An arginine on one of the target's helices is the most distinctive residue of this site, offering a positive charge and hydrogen bond donors beside a patch of leucine and methionine. The target is a YCII-related domain-containing protein from Bacteroidota, possibly a single domain of it, and the binder is an 89-residue helical minibinder. All structures and binding effects here come from prediction, and none from laboratory measurement.

The target's sequence: MKEQYLLIARDGKDAGAEERRLNVRPRHLDKIRELKRSGEFLFGGAILDESGIMRGSMILYEVSDRARLDEILKDEPYISGGVWKDIEIVPFRLAKTDF

The starting binder's sequence: SLSSSERKEILEEIIRGLMEEAKAALARGDDGEAMRLVEQASSGLEKYLGPKEFNTALKQAARFAAGAKSLEEYAKTFLQVIDLNLDPI

Modelled complex:
């Protein structure tokens, strides 16, 4: 049985936040590729401000349980590298929309 | 005929091919060719994003590259921003 969790994260508001995201991103992508191979990353995207600048992230995880998600997040470069400063995680159920 | 989604996939493949060629040029020290390829990839990105989003991406890339000390650093910075805008994660 698998569980879905939606992560909504916000970047720092300091002047260095954009550069930090760019610099850390290669390691973040390596982790995402790993999670795609294991089936634990379903999709994600950038949260934009009104000017179209990336200020946060949304990721839908599909994992065995919350403990597995907590393990994943301990290894998350955007957390350890200080890109994400505010993180919300909520249980989720993706709609099929297969009309 | 090609759907909007199918045209974007083809355009992304073209842009990523140019990016890979640019990375190869950087690896062999041909920074001039790398930058030429980055400019071609950027032109493709404009078609991929549309003018409004592209203008934002271009301003971001210029801001980050303002401190570049070499053509190599400049090209690498632009490649990172192009990749981010193709796959915003």
């Amino acid at each position: 049985m698998k569980e879905q969790y939606l992560l909504i994260a916000r970047d720092g508001k300091d002047a260095g936040a954009e550069e930090r995201r760019l610099n850390v991103r290669p390691r973040h992508l390596d982790k995402i590729r790993e999670l795609k191979r294991s089936g634990e990353f379903l999709f994600g995207g950038a949260i934009l401000d009104e000017s179209g600048i990336m200020r946060g992230s949304m990721i839908l995880y599909e994992v065995s349980d919350r403990a597995r998600l907590d393990e994943i997040l301990k290894d998350e470069p955007y957390i350890s590298g200080g890109v994400w400063k505010d993180i919300e995680i909520v249980p989720f159920r993706l709609a099929k929309t297969d009309f | 005929s090609l759907s909007s989604s199918e045209r974007k996939e083809i355009l992304e493949e073209i842009i990523r091919g140019l990016m890979e060629e640019a990375k190869a040029a950087l690896a062999r020290g041909d920074d001039g060719e790398a930058m030429r390829l980055v400019e071609q990839a950027s032109s493709g990105l404009e078609k991929y994003l549309g003018p409004k989003e592209f203008n934002t991406a271009l301003k971001q890339a210029a801001r980050f590259a303002a401190g570049a000390k070499s053509l190599e650093e400049y090209a690498k910075t632009f490649l990172q921003v192009i990749d981010l805008n193709l796959d915003p994660i």

At the start, the binder's third helix sets Thr56 against target Ser51 and Gly52, and Arg63 and Phe64 near target Glu18. Its fourth helix lies along target Leu22, Arg25 and Met54, and its tail reaches the strand carrying target Ala46. Each design makes substitutions in the current lead, the best binder so far, and is compared with it.

## Position 84

Is it true that glutamine in place of Leu84 would leave binding unaffected? No, predicted binding rises, and this design becomes the current lead.

Glutamine, in the fourth helix, rests against target Leu22, Arg25 and Met54 just as leucine did. Elsewhere, binder Gln60 gains a hydrogen bond to target Glu18. A long side chain with a polar tip may suit this partly greasy, partly charged spot.

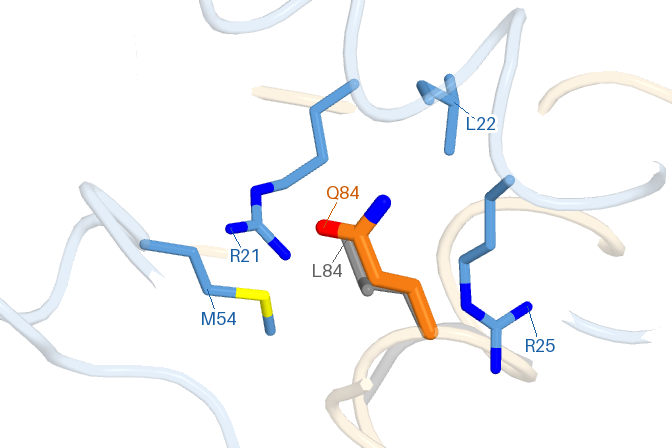
Glutamine (orange) in place of Leu84 (gray), with target Arg21, Leu22, Arg25 and Met54 in blue. Only one of the repeated predictions is pictured each time, with dashes for its possible hydrogen bonds; the discussion ignores those that don't recur across predictions.

## Positions 83 and 84

What happens if we go with tryptophan in place of Asp83 and aspartate in place of Gln84? Predicted binding gets much weaker, and the pair is dropped.

The binder can no longer be placed reliably, so the new contacts are unknown. Asp83 held target Arg25 through a salt bridge and a backbone hydrogen bond. Tryptophan cannot form that bridge, while aspartate at 84 is short and charged for a spot beside target Leu22 and Met54. Either could be responsible.

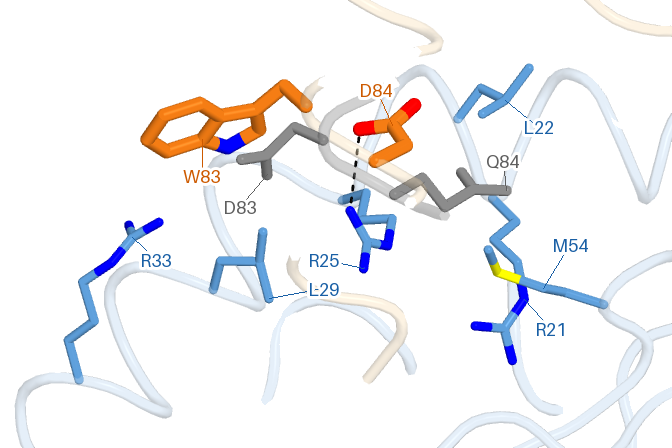
Tryptophan in place of Asp83 and aspartate in place of Gln84, near target Leu22, Arg25 and Met54.

## Position 60

How would asparagine in place of Gln60 change the binder's engagement with the target? It greatly weakens predicted engagement, so glutamine stays.

Gln60 reaches from the third helix to hydrogen-bond with target Glu18, whereas the variant has no trustworthy bound arrangement. Asparagine offers the same amide on a shorter stalk and is less comfortable in helices, so reach or helix stability may matter.

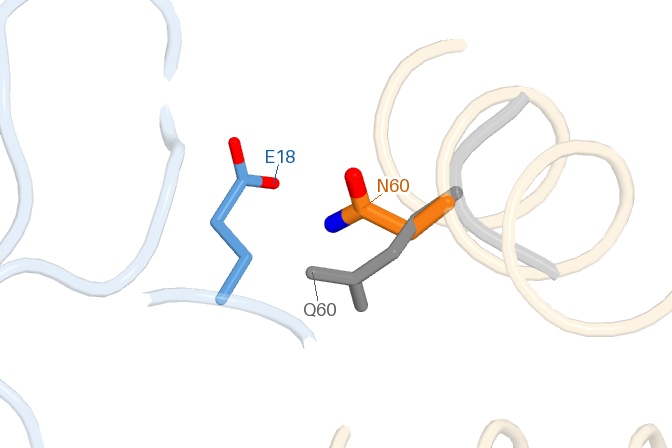
Asparagine in place of Gln60 near target Glu18, with the variant overlaid on the earlier design's pose.

## Position 63

Would histidine in place of Arg63 leave binding as it is? No, binding is predicted to drop, and arginine is retained.

The arginine, in the third helix, forms a salt bridge with target Glu18, while histidine makes no lasting contact. Being shorter and mostly uncharged, it is probably a poor partner for that carboxylate.

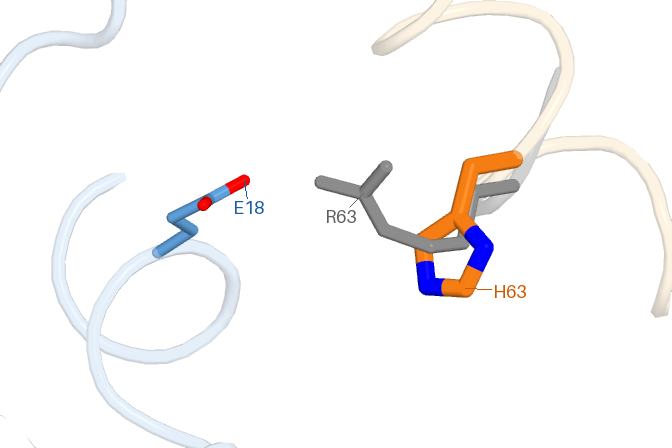
Histidine in place of Arg63, beside target Glu18.

## Positions 56 and 87

What becomes of binding with aspartate in place of Thr56 and tryptophan in place of Asp87? It gets far weaker in the model, and neither is kept.

In the current lead, Thr56 hydrogen-bonds to the backbone of target Ser51 and leans on target Ile53, while the backbone of Asp87, in the tail, bonds to target Arg25. The variant's placement is too uncertain to read. A charge beside isoleucine or a bulky ring in the tail could each be costly.

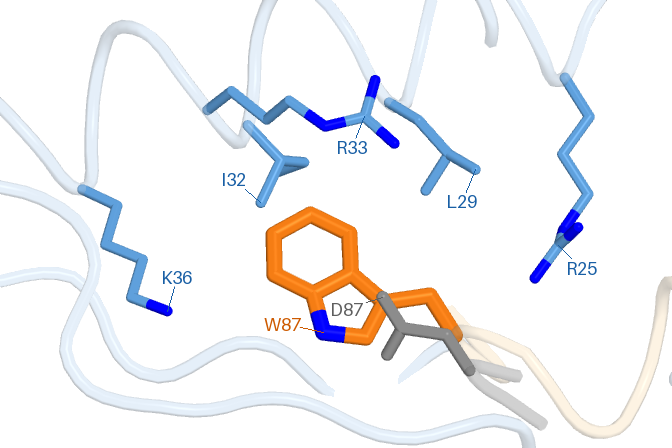
Tryptophan in place of Asp87, near target Arg25, Leu29 and Ile32.

## Position 85

How would valine in place of Asn85 alter engagement? It leaves predicted engagement about the same, and the current lead stands.

From the end of the fourth helix, both residues only graze target Met54. Making this small side chain greasy apparently adds little.

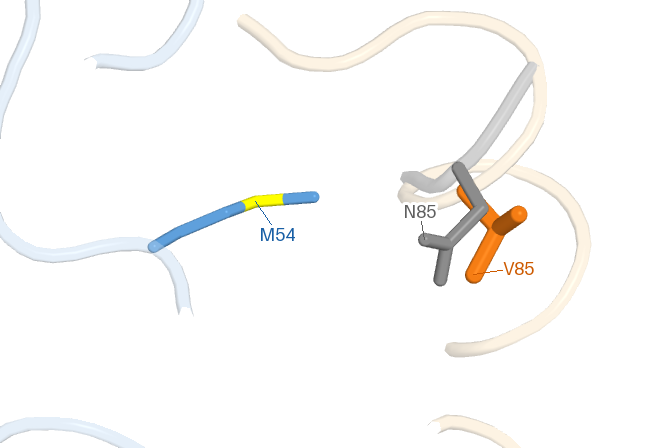
Valine in place of Asn85, beside target Met54.

## Positions 63 and 64

Is binding indifferent to threonine in place of Arg63 and arginine in place of Phe64? No, predicted binding falls steeply, and the design is set aside.

No dependable complex emerges. The pair removes both the salt bridge to target Glu18 and the ring lying against target Glu18, Glu19 and Leu22. Moving the positive charge along by one position evidently does not compensate, though the two losses cannot be separated.

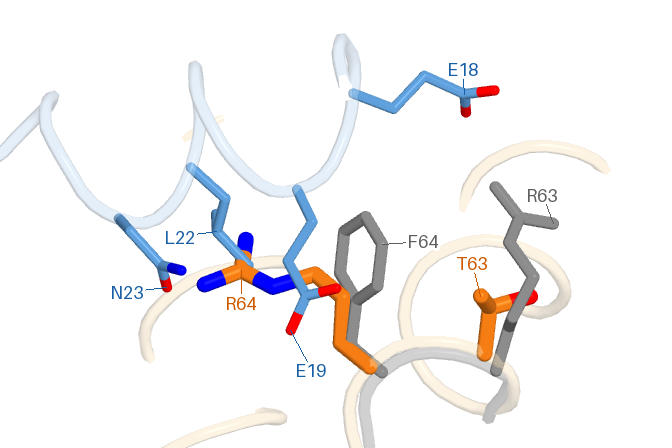
Threonine in place of Arg63 and arginine in place of Phe64, overlaid on the earlier pose near target Glu18, Glu19, Leu22 and Asn23.

## Positions 52 and 87

What happens with tyrosine in place of Lys52 and phenylalanine in place of Asp87? Very little: predicted binding is roughly unchanged, so neither is adopted.

Lysine, in the third helix, only brushed target Glu50, whereas tyrosine hydrogen-bonds to its backbone. Phenylalanine preserves the backbone bond to target Arg25 and adds contact with target Leu29, but binder Gln84 slips off target Leu22. Gains and losses may cancel. Position 87 can thus accept a ring, which shifts some suspicion onto aspartate at 56 in the earlier pair.

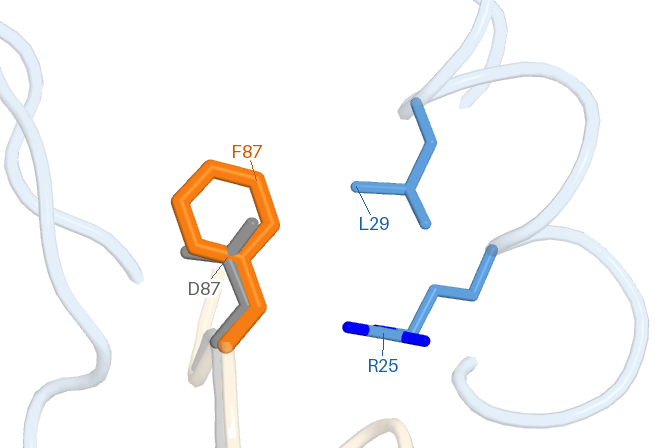
Phenylalanine in place of Asp87, near target Arg25 and Leu29.

## Positions 81 and 89

How would asparagine in place of Val81 and glycine in place of Ile89 affect engagement? They sharply weaken it in the prediction, and both are discarded.

Val81 covers target Leu22 from the fourth helix. Ile89, the last residue, nestles among target Ile32, Phe41 and Gly44 while its backbone bonds to target Arg25 and Tyr78. The variant finds no convincing position, plausibly because both substitutions remove hydrophobic surface.

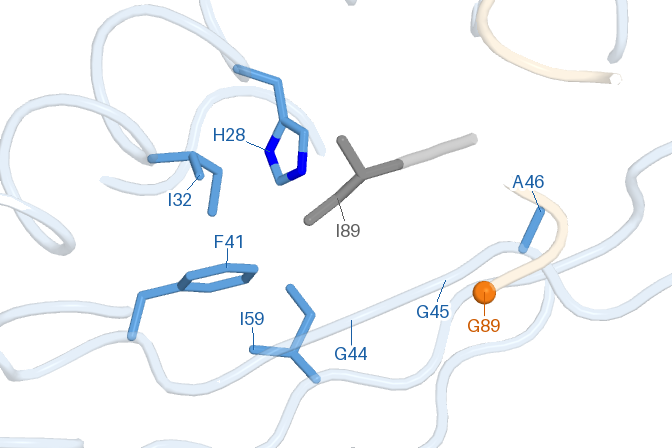
Glycine in place of Ile89, overlaid on the earlier pose near target Ile32, Phe41 and Gly44.

## Positions 44 and 53

Is it true that valine in place of the binder's Gly44 and glutamine in place of its Glu53 would make no difference? No, predicted binding rises, and both enter the current lead.

The contacts do not explain this. Position 44, in the second helix, has no consistent target contact before or after, and position 53, in the third, loses its faint touch on target Leu48. Replacing a helical glycine might steady the fold, or shedding a negative charge might help.

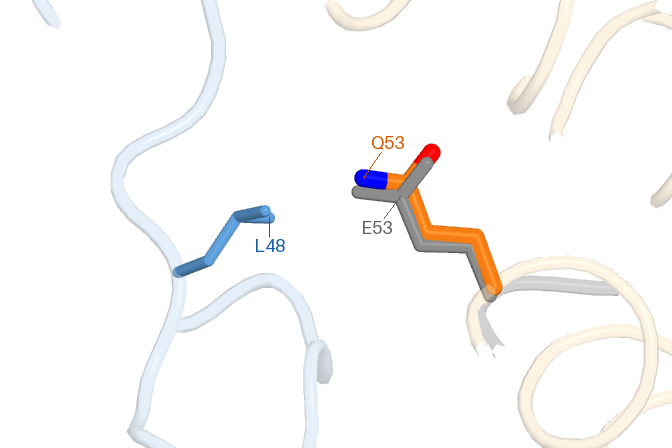
Glutamine in place of binder Glu53, near target Leu48.

## Positions 56 and 80

What happens if we go with valine in place of Thr56 and methionine in place of Gln80? Predicted binding improves, and both are carried forward.

Valine gives up the hydrogen bond to target Ser51 but stays against target Ile53. Methionine, in the fourth helix, meets target Leu22 as glutamine did. Each puts a less polar side chain against a hydrophobic partner, although neither is tested alone.

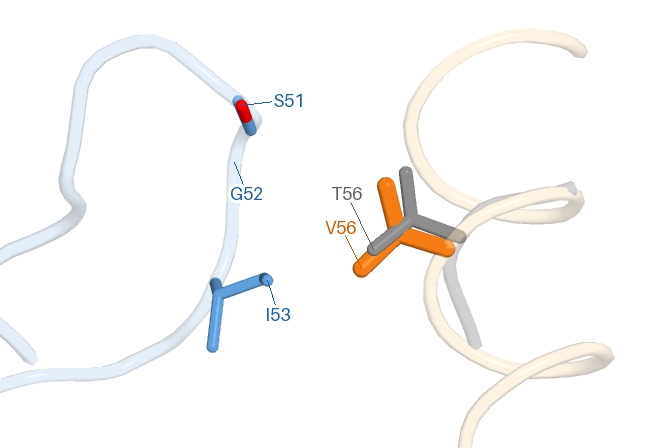
Valine in place of Thr56, near target Ser51, Gly52 and Ile53.

## Positions 56 and 84

How would threonine in place of Val56 and asparagine in place of Gln84 change engagement? They weaken predicted engagement severely, so the current lead stays.

Threonine restores the bond to target Ser51. Asparagine keeps glutamine's neighbors and adds a hydrogen bond to target Arg25, but binder Val81 loses contact with target Leu22. Since earlier leads carried threonine, asparagine is the likelier cause: its shorter reach may shift the helix. Extra hydrogen bonds do not guarantee a better design.

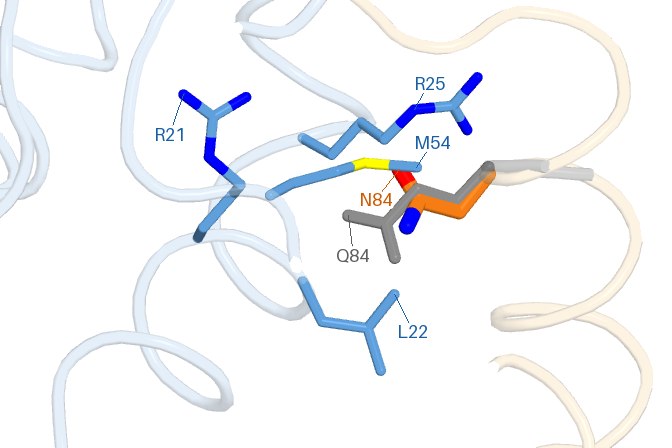
Asparagine in place of Gln84, near target Leu22, Arg25 and Met54.

## Positions 83 and 88

Would histidine in place of Asp83 and leucine in place of Pro88 leave binding unaffected? No, computed binding drops a long way, and neither is retained.

The model cannot settle on a complex. Histidine removes the negative charge facing target Arg25. Pro88 lies against target Met54 and makes a backbone-to-backbone hydrogen bond with target Ala46, so leucine may loosen a tail that proline held in shape. The individual costs are unknown.

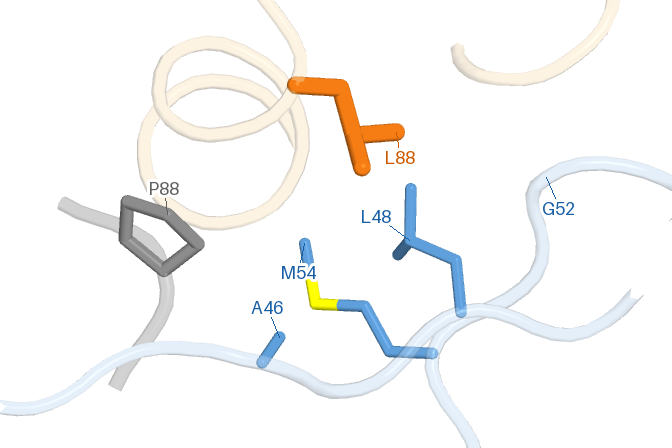
Leucine in place of Pro88, overlaid on the earlier pose near target Ala46, Leu48, Gly52 and Met54.

## Position 60 again

What does arginine in place of Gln60 do to binding? Predicted binding gets weaker, and glutamine remains.

Despite its opposite charge, arginine only skims target Glu18, to which glutamine hydrogen-bonded, and binder Val56 comes away from target Ile53. With both shorter asparagine and longer arginine faring worse, fit seems to matter more here than charge.

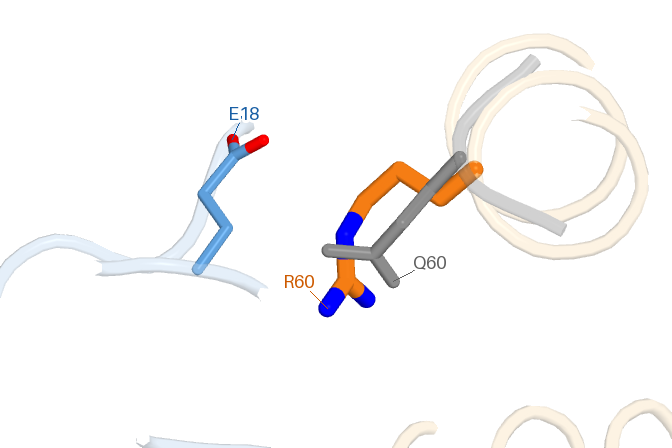
Arginine in place of Gln60, beside target Glu18.

## Positions 77 and 85

How would lysine in place of Thr77 and histidine in place of Asn85 change engagement? They strengthen predicted engagement, giving a new current lead.

Position 77, in the fourth helix, makes no regular target contact either way. Histidine settles against target Met54, which asparagine and valine only grazed. Binder Gln60 gains contact with target Leu22, Phe64 trades target Glu18 for Asn23, and Met80 eases off Leu22. The ring's extra reach may help, but lysine could contribute indirectly.

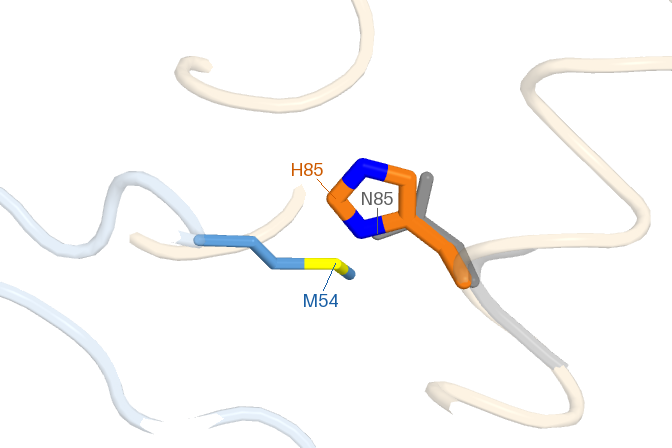
Histidine in place of Asn85, beside target Met54.

## Positions 52 and 80

Is it true that phenylalanine in place of Lys52 and alanine in place of Met80 would leave binding unaffected? Yes, predicted binding is essentially the same, and the current lead is kept.

Phenylalanine lies against target Ser51 and Gly52, where lysine had no firm contact. Methionine was by now only brushing target Leu22, Asn23 and Arg25, and alanine still brushes Leu22 and Arg25. Both positions look peripheral, unless their effects offset each other.

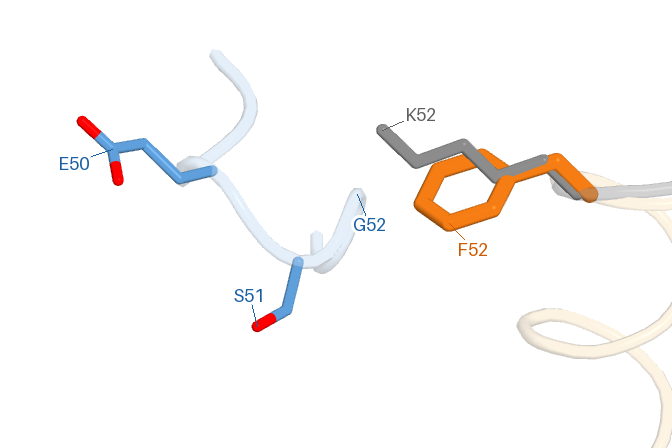
Phenylalanine in place of binder Lys52, near target Glu50, Ser51 and Gly52.

## Positions 21 and 39

What happens with glutamine in place of both Glu21 and Glu39 of the binder? Predicted binding is roughly unchanged, and neither is taken up.

These positions, in the first and second helices, stay clear of the target before and after, so their charges probably matter little.

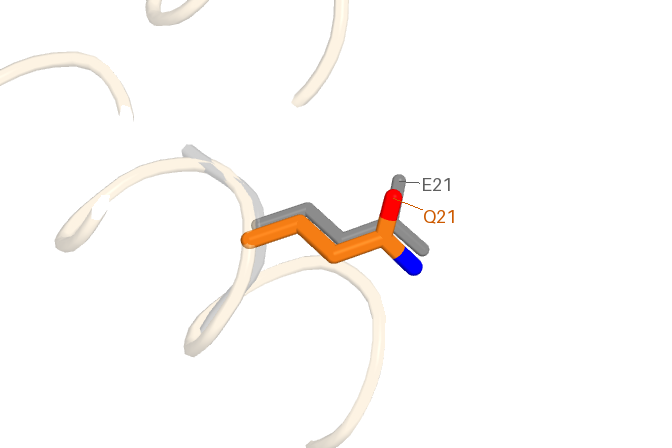
Glutamine in place of binder Glu21, with no target residue close enough to draw.

## What the target wants

The best design overall is the one that introduced Lys77 and His85, and it also carries Val44, Gln53, Val56, Met80 and Gln84. Its interface is confidently modelled, and it is predicted to bind far better than the start.

Its sequence: SLSSSERKEILEEIIRGLMEEAKAALARGDDGEAMRLVEQASSVLEKYLGPKQFNVALKQAARFAAGAKSLEEYAKKFLMVIDQHLDPI

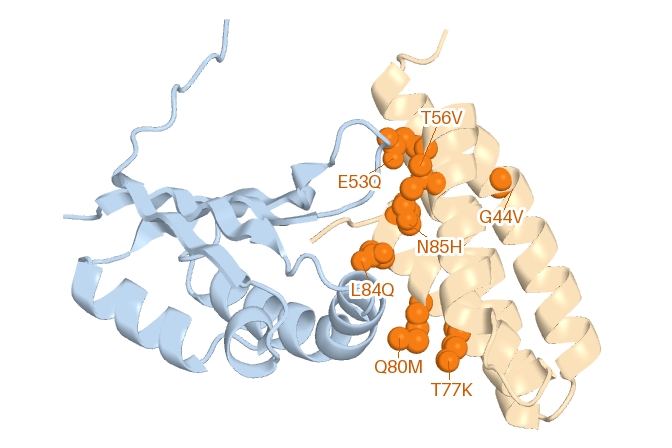
The final complex, with the target pale blue, the binder pale orange and side chains that differ from the start as orange spheres.

The predictions favor surrounding target Arg25 with aspartate at binder position 83 and backbone hydrogen bonds from 83, 87 and 89, and pairing target Glu18 with arginine at 63. They favor covering target Leu22 with Phe64, Val81 and glutamines at 60 and 84, meeting target Met54 with Gln84, His85 and Pro88, and setting valine at 56 against target Ile53. In the tail, they favor keeping Pro88 bonded to target Ala46 and hydrophobic Ile89 against target Leu29, Ile32 and Gly44. Positions 52, 80 and 87 appear more forgiving.

The predictions argue against asparagine or arginine at 60 and histidine at 63. On the less certain evidence of paired substitutions, they also disfavor short polar residues at 84, a negative charge at 56, replacing Asp83 or Pro88, and stripping the hydrophobic side chains from 64, 81 or 89.